Engineer: The target is a putative phage-related DNA-binding protein from Burkholderiaceae: MHRHVDTLPEVGHSRWRQIAPFVGVCRETWRKLCLSGRAPQPIQLSPRCTVWKNTEIHRYLSDPLRYRDG

The starting binder is an antibody Fv: VH: EVQLVQSGAEVKKPGSSVKVSCKASGGTLSNYYISWVRQAPGQGLEWMGGIIQALGTTNYAQKFQGRVTITADESTSTAYMELSSLRSEDTAVYYCARARLGSGQLFDSWGQGTLVTVSS VL: NFMLTQPHSVSESPGKTVTISCTRSSGDIDGDYVYWYQQRPGSAPTTVIYRDSNRPSGVPDRFSGSIDSSSNSASLTISGLKTEDEADYYCQSLESDLNYLVFGGGTKLTVL

Computed backbone of the complex, before any changes:
């Protein structure tokens, strides 16, 4: 059963597909932003499962140009 | 209640370029994704590309890569789409639409459309 | 890449219910959000459903969106049909790796 939400959840973690509509960039651009500290750091749960913490995604969305990790 | 107001209809010759404007009247482009979609006569909607001005990023559909340039001018709250090397099959109504970042691509405003006719 | 296939046309009487399907050719329909747009003749499209099943402000609750993973499709359902619902309807999904908008071919709804 697919879970429908109006916004990205406030807590927990999200995968790229959940994040993509909210950040509006392609995955390669997102990866570069994360590597440079201008977007939230990914968490590798396994070699094929990357997630991001939702609190950090919301912090990013509040001011993408000024976001820095840490 | 922001309106996206597009430039007027244009008639162009093959091989030329067209630049369509999309102004956010009573609003801003800050923190918005601006998307461009066209519709040939009697046909469906076709995505061309978009821009997030605040991040300086553009994204183009593969079909239009190399022929389309999307820009924005924050001081005038205006986005632009330029399509070069026009052909008769580029005859279409061109729409702009905007979605607030963080809305999950909820396009809350669409421009009225700009008819571009390409004929010899 | 994937395609979204819609019936070319559907028709139904006022007061009845119509369902417009949107079938994804490859990859899972429930892996990417689905959006629905209404376009009346001579007018720009407007959003009637976003992120699978949500309605923008001002869209009547007789419009609903759903996902069926078993048929790999999304559906727009319009109940209590009114003559003003006569329009073209497009589904759209997001190809998330490239952030491309992929539109279905459109469905002409006639209210007879």
């Amino acid at each position: 059963m697919h879970r429908h939400v109006d916004t990205l959840p406030e807590v927990g973690h999200s995968r790229w597909r959940q994040i993509a509509p909210f950040v509006g960039v392609c995955r390669e651009t997102w990866r570069k932003l994360c590597l440079s500290g201008r977007a939230p750091q990914p968490i590798q749960l396994s070699p094929r499962c990357t997630v991001w913490k939702n609190t950090e995604i919301h912090r990013y969305l509040s001011d993408p140009l000024r976001y820095r990790d840490g | 209640e922001v309106q996206l107001v597009q430039s007027g209809a244009e008639v162009k010759k093959p091989g030329s370029s067209v630049k369509v404007s999309c102004k956010a009247s009573g609003g801003t482009l800050s923190n918005y994704y601006i998307s461009w979609v066209r519709q040939a006569p009697g046909q469906g909607l076709e995505w061309m590309g978009g821009i997030i001005q605040a991040l300086g990023t553009t994204n183009y559909a593969q079909k239009f890569q190399g022929r389309v340039t999307i820009t924005a001018d924050e001081s005038t709250s205006t986005a632009y789409m330029e399509l070069s090397s026009l052909r008769s099959e580029d005859t279409a109504v061109y729409y702009c639409a905007r979605a607030r970042l963080g809305s999950g691509q909820l396009f809350d405003s669409w421009g009225q459309g700009t008819l571009v006719t390409v004929s010899s | 890449n994937f395609m979204l296939t819609q019936p070319h046309s559907v028709s139904e009487s006022p007061g009845k219910t119509v369902t417009i399907s949107c079938t994804r050719s490859s990859g899972d329909i429930d892996g990417d959000y689905v959006y629905w747009y209404q376009q009346r003749p001579g007018s720009a499209p407007t959003t009637v459903i976003y992120r699978d099943s949500n309605r923008p402000s001002g869209v009547p609750d007789r419009f609903s969106g759903s996902i069926d993973s078993s048929s790999n499709s999304a559906s727009l359902t319009i109940s209590g049909l009114k003559t003003e619902d006569e329009a073209d309807y497009y589904c759209q999904s997001l190809e998330s790796d490239l952030n491309y908008l992929v539109f279905g071919g459109g469905t002409k709804l006639t209210v007879l």

Where do they meet?

Analyst: Around target Ala20 to Arg27, where a helix runs into a loop. Light-chain Tyr33 and Leu94 and heavy-chain Gln105 gather around target Pro21, and heavy-chain Gly102 forms a backbone hydrogen bond with target Phe22. The heavy chain also reaches target Pro64, and the light chain target Asp6 and Arg17. Numbering is sequential along each chain. All structures and outcomes here are computed, not measured.

Engineer: What does asparagine in place of heavy-chain Tyr33 do?

Analyst: Predicted binding is unchanged, so the start remains the working design. Either side chain only grazes target Gly24, which suggests the ring contributes little.

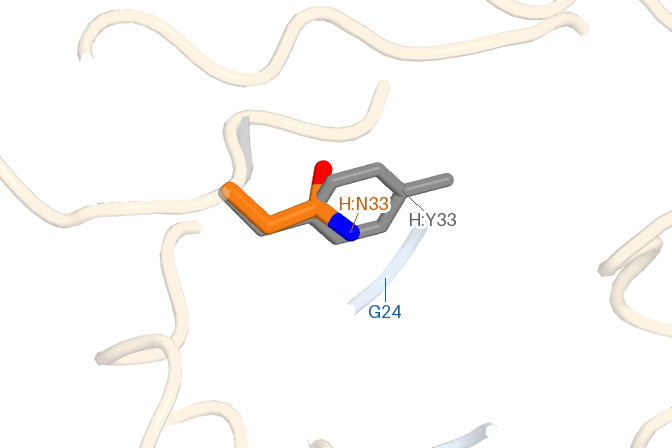
Asparagine (orange) in place of heavy-chain Tyr33 (gray), with target Gly24 (blue). Throughout, dashed lines are the polar contacts of just the one model drawn; the discussion ignores those that don't recur across predictions.

Engineer: And leucine in place of heavy-chain Ile52?

Analyst: This is predicted to bind better and becomes the working design. Isoleucine rests against target Gly24, while leucine only brushes target Val23, Gly24 and Val25. Heavy-chain Leu101 now packs against target Val23 and Pro64, as heavy-chain Leu55 leaves that proline. Light-chain Asn99 trades its hydrogen bond to target Ala20 for one to Gly24, and light-chain Ser96 loses its packing with target Arg17. The benefit may be indirect, with the shifted branch letting neighboring loops settle differently.

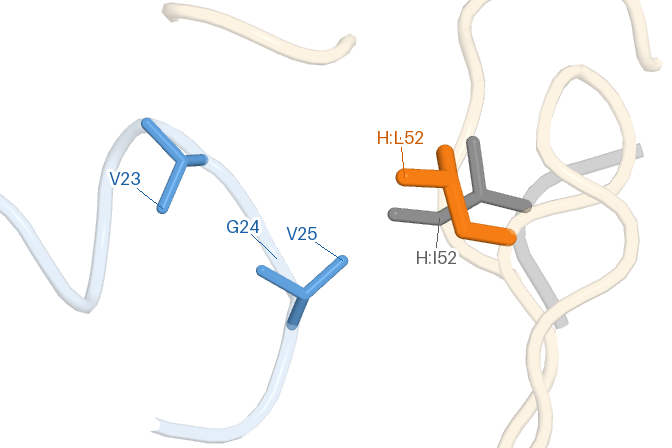
Leucine in place of heavy-chain Ile52, with target Val23, Gly24 and Val25.

Engineer: What about isoleucine in place of heavy-chain Ala54, with alanine in place of heavy-chain Thr57?

Analyst: The calculation favors the pair, and both edits are carried forward. Position 54 extends its contact from target Leu65 to Pro64 as well. Position 57 stays lightly against target Val25 but leaves Thr29, and heavy-chain Gln105 loses its packing with target Pro21. A larger hydrophobic side chain plausibly suits the nonpolar proline and leucine, though neither edit can be credited alone.

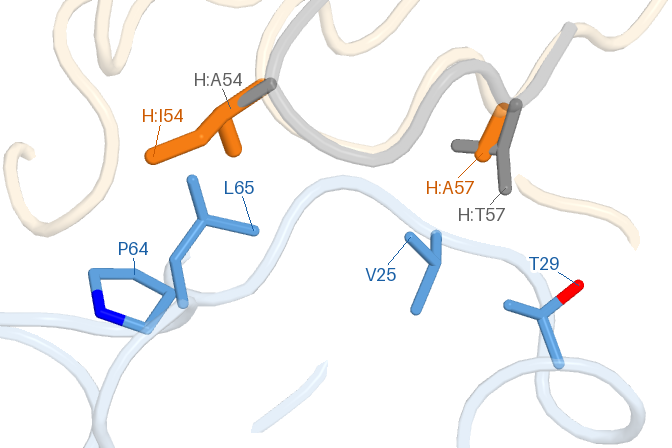
Isoleucine and alanine in place of heavy-chain Ala54 and Thr57, with target Val25, Thr29, Pro64 and Leu65.

Engineer: Phenylalanine in place of light-chain Asn99?

Analyst: Predicted binding is improved, and the edit joins the working design. Asparagine hydrogen-bonds to the backbone of target Gly24 and lies against Val25 and Cys26. Phenylalanine gives up the bond but covers all three, and heavy-chain Gln105 regains its packing with target Pro21. Broad nonpolar coverage of this loop seems worth more than the polar bond.

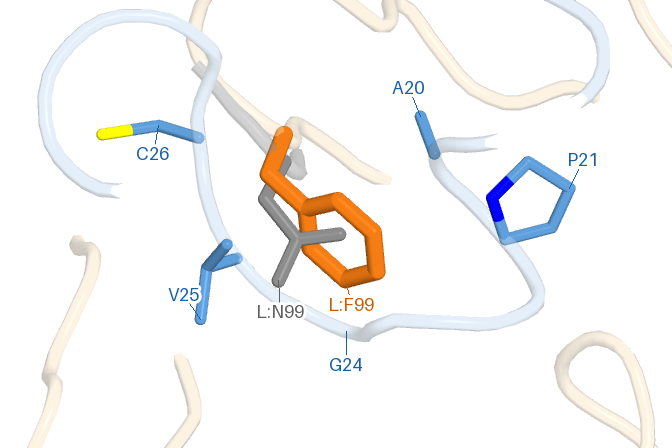
Phenylalanine in place of light-chain Asn99, with target Ala20, Pro21 and Gly24 to Cys26.

Engineer: How about tyrosine in place of heavy-chain Gln105, plus lysine in place of light-chain Leu94?

Analyst: That design is predicted to bind far worse and is dropped. The glutamine packs against target Pro21 and shares a backbone hydrogen bond with it, while the leucine covers target Ala20 and Pro21. The edited binder cannot be placed reliably, so its contacts are unknown. A charge on this nonpolar patch or crowding by the ring could be responsible.

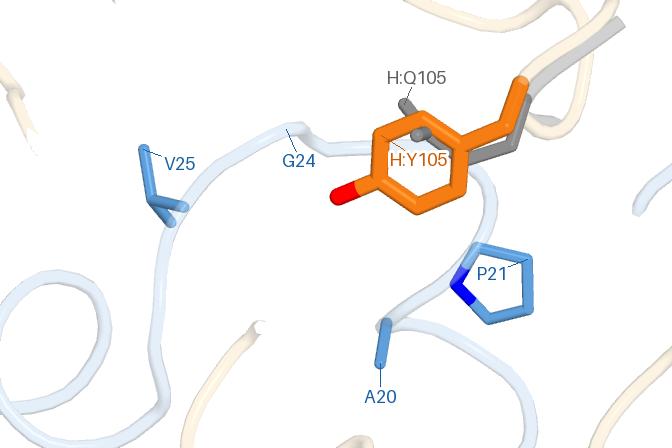
Tyrosine in place of heavy-chain Gln105, with target Ala20, Pro21, Gly24 and Val25.

Engineer: Tyrosine in place of light-chain Phe99?

Analyst: It is predicted to be tolerated, without gain, so phenylalanine stays. Both rings cover target Gly24 to Cys26, suggesting that the ring is what counts. New contacts from light-chain Tyr50 and Arg51 to target Asp6 bring no evident advantage.

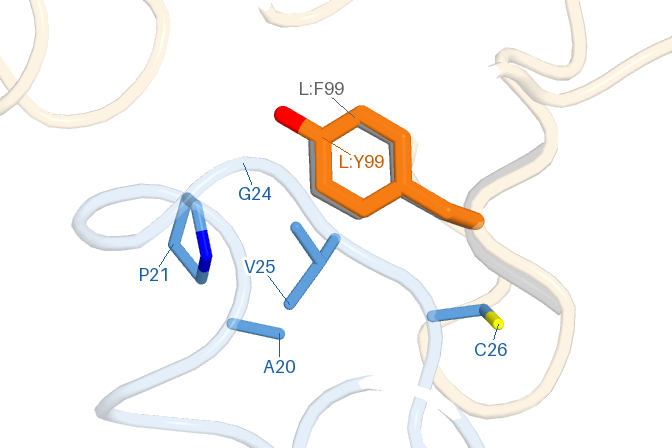
Tyrosine in place of light-chain Phe99, with target Ala20, Pro21 and Gly24 to Cys26.

Engineer: What happens with leucine in place of heavy-chain Arg100 and phenylalanine in place of light-chain Tyr33?

Analyst: Predicted binding is about the same, and neither is kept. Heavy-chain position 100 has no lasting target contact either way. The light-chain ring loses target Arg3 but keeps Pro21, so its hydroxyl looks dispensable.

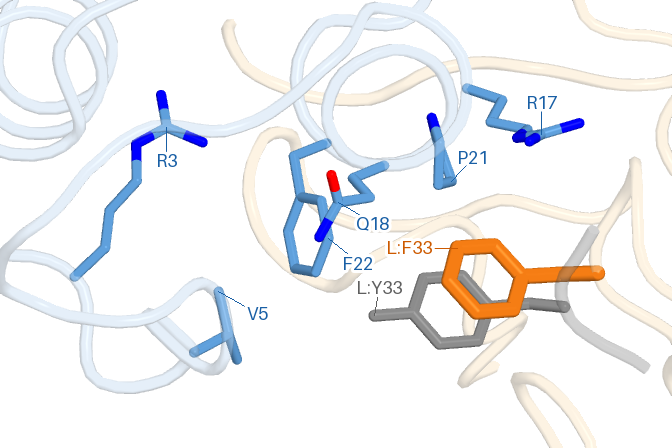
Phenylalanine in place of light-chain Tyr33, with target residues including Arg3, Pro21 and Phe22.

Engineer: Asparagine in place of light-chain Asp32?

Analyst: The calculation has no preference, so aspartate remains. Its salt bridge with target Arg17 fades to a glancing contact, and the backbone of light-chain Asp30 loses its hydrogen bond to target Arg3. Neither seems essential, perhaps because water competes for these polar groups.

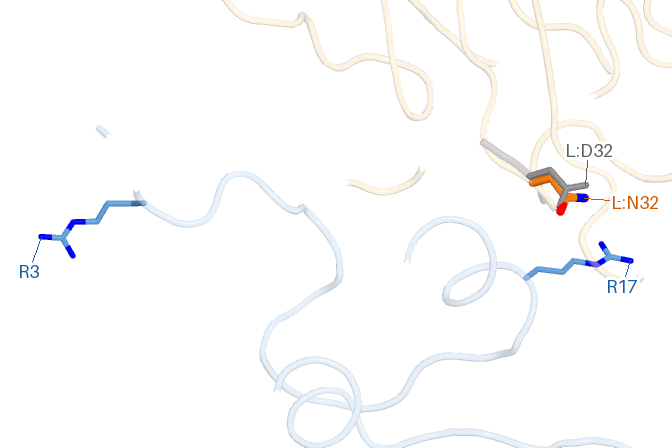
Asparagine in place of light-chain Asp32, with target Arg3 and Arg17.

Engineer: And serine in place of heavy-chain Tyr33, with glutamine in place of light-chain Asp52?

Analyst: Predicted binding is unchanged, as is the working design. The tyrosine only skims target Gly24 and the aspartate target Arg3, and neither replacement holds a contact. The bond from light-chain Asp30 to target Arg3 also goes. Apparently there is little to lose here.

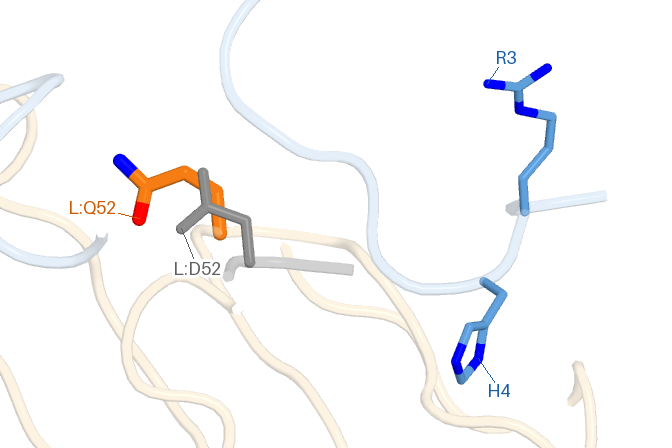
Glutamine in place of light-chain Asp52, with target Arg3 and His4.

Engineer: Glycine in place of heavy-chain Leu101?

Analyst: This is predicted to be severely damaging, so leucine stays. It nestles against target Val23, Leu61 and Pro64, a hydrophobic patch that glycine has no side chain to cover. Heavy-chain Gly102 loses its backbone bond with target Phe22, and light-chain Asp30 its bond to target Arg3. Closer packing of heavy-chain Tyr33 against target Gly24 does not compensate. The leucine probably both buries the patch and steadies its own loop.

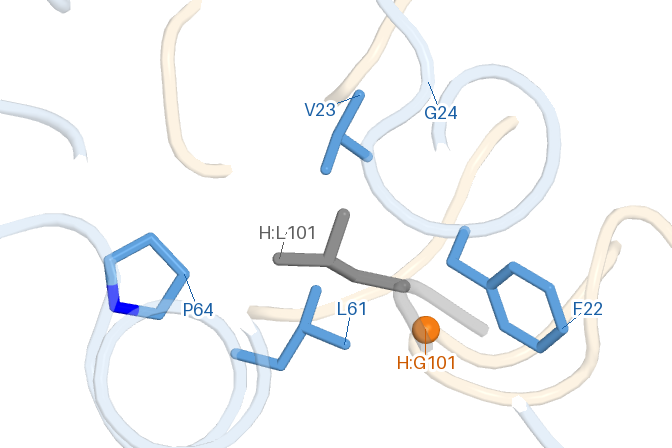
Glycine in place of heavy-chain Leu101, with target Phe22 to Gly24, Leu61 and Pro64.

Engineer: What about valine in place of light-chain Tyr33?

Analyst: By the model, it is about as likely to bind, and it is not adopted. Tyrosine lies against target Arg3 and Pro21, whereas valine scarcely reaches the proline, and light-chain Asp30 loses its bond to target Arg3. The contacts do not explain why this costs so little.

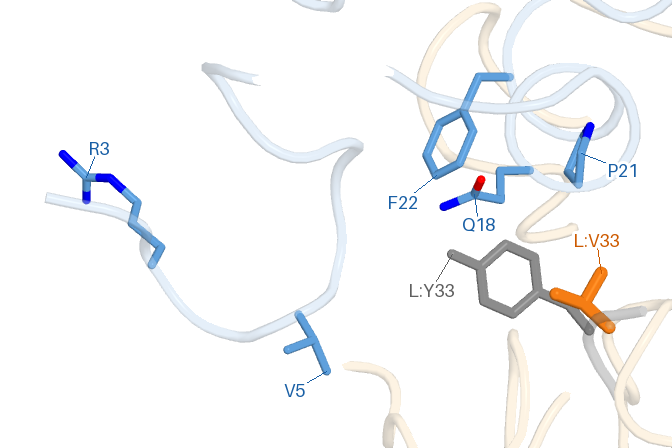
Valine in place of light-chain Tyr33, with target Arg3, Val5, Gln18, Pro21 and Phe22.

Engineer: Asparagine in place of light-chain Asp52?

Analyst: Predicted binding holds level, and aspartate stays. Both residues just graze target Arg3, while light-chain Asp30 again loses its bond to that arginine. The negative charge appears unnecessary.

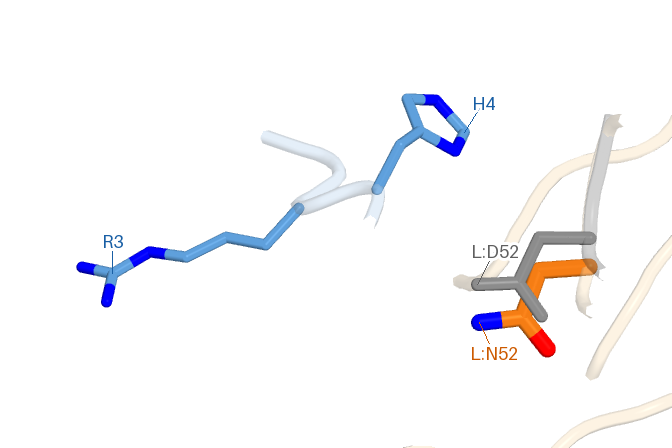
Asparagine in place of light-chain Asp52, with target Arg3 and His4.

Engineer: Glutamate in place of light-chain Asp32?

Analyst: The edit is predicted to be tolerated but is not carried forward. The longer side chain keeps the salt bridge with target Arg17 and adds packing against it. Since neutral asparagine fares similarly, this pairing seems to have little influence.

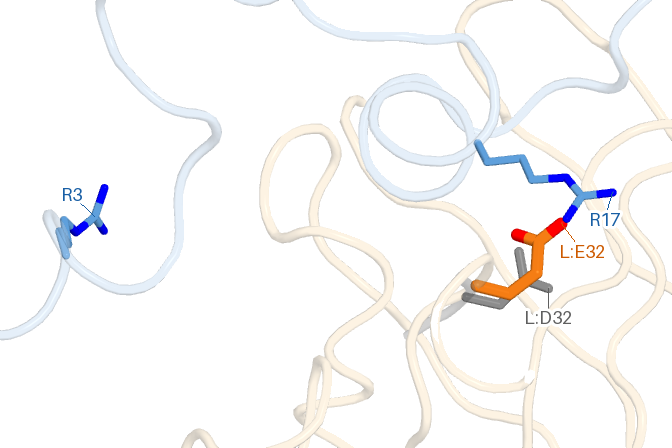
Glutamate in place of light-chain Asp32, with target Arg3 and Arg17.

Engineer: How does valine in place of heavy-chain Gly104 fare?

Analyst: It is strongly disfavored by the calculation, so glycine remains. Glycine sits lightly against target Pro21 and Phe22, while valine ends up brushing target Asp6 and Thr7. Light-chain Arg51 gains packing with target Asp6, but heavy-chain Gln105 loses both its backbone bond and its packing with target Pro21. A branched side chain may not fit, or may prevent a backbone shape that glycine allows.

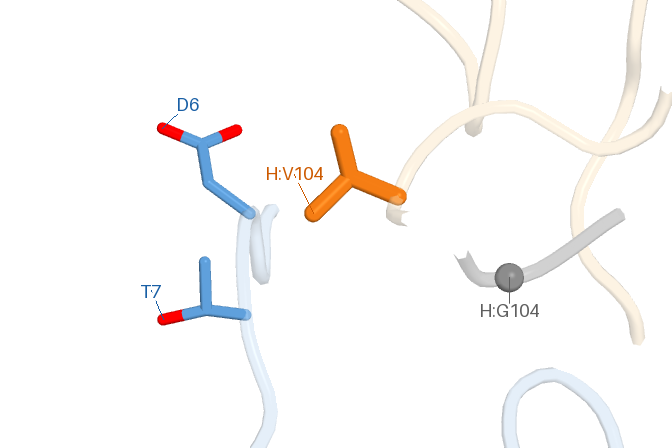
Valine in place of heavy-chain Gly104, with the old binder laid onto the new pose, beside target Asp6 and Thr7.

Engineer: Alanine in place of light-chain Asp52?

Analyst: Predicted binding is unchanged, and the working design stands. The faint contact with target Arg3 disappears, along with that arginine's bond to light-chain Asp30. As with glutamine and asparagine, the position behaves as peripheral.

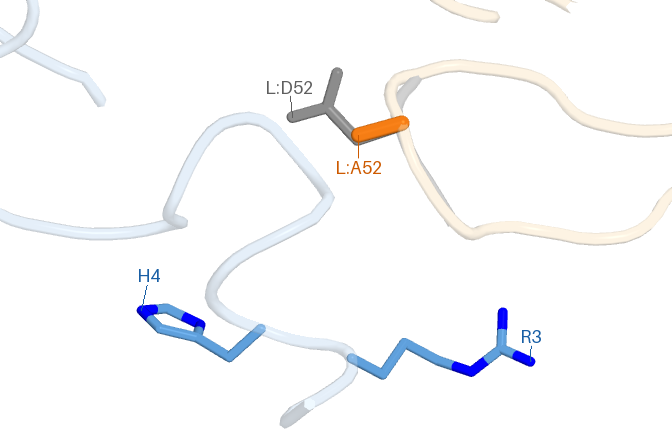
Alanine in place of light-chain Asp52, with target Arg3 and His4.

Engineer: What about tyrosine in place of both heavy-chain Leu101 and light-chain Leu94?

Analyst: By the model, that design is far less likely to bind, and it is set aside. The heavy-chain tyrosine still meets target Val23, Leu61 and Pro64, while the light-chain one keeps target Pro21 but loses Ala20. Heavy-chain Gln105 loses its backbone bond with target Pro21. New packing, from heavy-chain Ile54 to target Pro64 and from light-chain Phe99 to target Ala20 and Pro21, does not rescue it. The bulkier rings may distort the fit, but their effects cannot be separated.

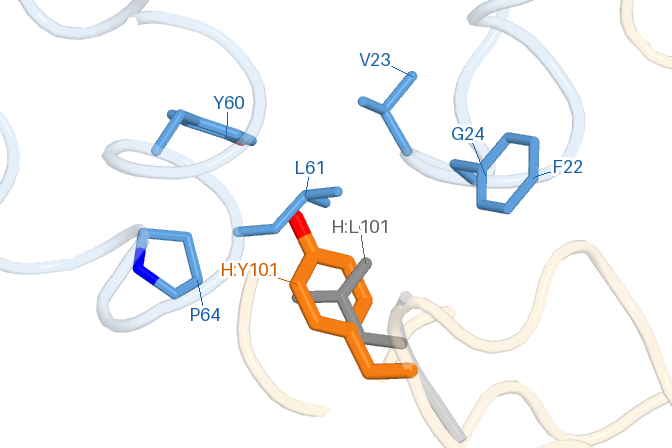
Tyrosine in place of heavy-chain Leu101, with target Phe22 to Gly24, Tyr60, Leu61 and Pro64.

Engineer: Threonine in place of heavy-chain Ile54, with isoleucine in place of light-chain Asn54?

Analyst: Predicted binding is reduced, so neither is kept. In the working design, heavy-chain Ile54 packs against target Leu65 alone, as does the smaller, more polar threonine. The light-chain asparagine rests against target Asp6, whereas isoleucine only skims Val5 and Asp6. Poorer cover of the leucine, or a nonpolar group beside the aspartate, could explain the loss.

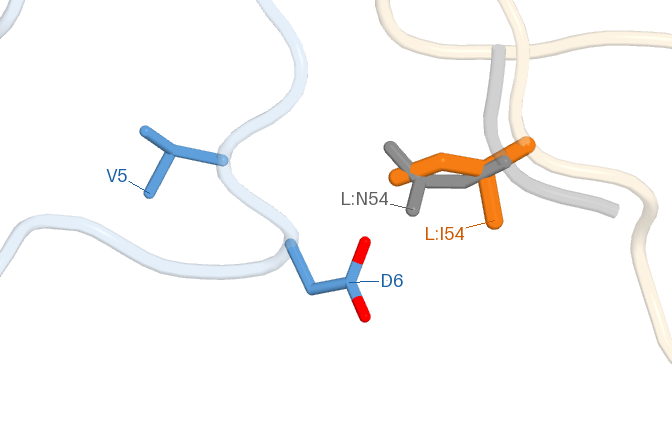
Isoleucine in place of light-chain Asn54, with target Val5 and Asp6.

Engineer: Phenylalanine in place of light-chain Leu98?

Analyst: The calculation favors neither, so leucine stays. Both make only slight contact with target Cys26, and the ring apparently finds nothing more to cover.

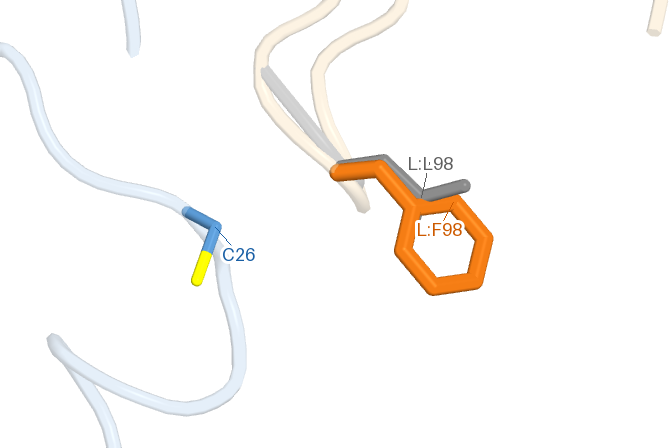
Phenylalanine in place of light-chain Leu98, with target Cys26.

Engineer: Which design comes out best overall?

Analyst: The one with heavy-chain Leu52, Ile54 and Ala57 and light-chain Phe99, which is predicted to bind far better than the start: VH: EVQLVQSGAEVKKPGSSVKVSCKASGGTLSNYYISWVRQAPGQGLEWMGGILQILGATNYAQKFQGRVTITADESTSTAYMELSSLRSEDTAVYYCARARLGSGQLFDSWGQGTLVTVSS VL: NFMLTQPHSVSESPGKTVTISCTRSSGDIDGDYVYWYQQRPGSAPTTVIYRDSNRPSGVPDRFSGSIDSSSNSASLTISGLKTEDEADYYCQSLESDLFYLVFGGGTKLTVL

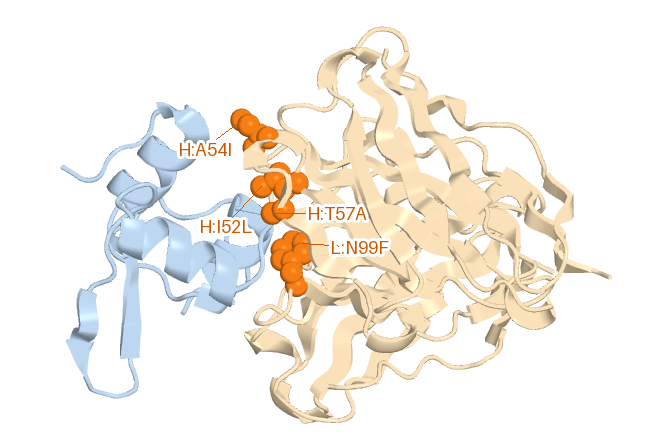
The final complex, with the target pale blue, the binder pale orange and side chains that differ from the start as orange spheres.

Engineer: So what does this target want from a binder?

Analyst: The predictions favor well-fitted nonpolar side chains: heavy-chain Leu101 against target Val23, Leu61 and Pro64, and phenylalanine or tyrosine at light-chain 99 over target Gly24 to Cys26. They prefer leucine to isoleucine at heavy-chain 52, and favor heavy-chain Ile54 and Ala57 as a pair. They also favor keeping heavy-chain Gly104, in the loop whose backbone bonds to target Pro21 and Phe22.

Heavy-chain Gln105 and light-chain Leu94 and Asn54 look worth preserving, though that evidence comes from paired edits. Heavy-chain 33 and 100 and light-chain 32, 33, 52 and 98 accept the replacements tried without predicted gain. The calculations argue against stripping the side chain from heavy-chain Leu101 and, by inference, against adding bulk or charge at heavy-chain 104 and 105 or light-chain 94, around target Pro21.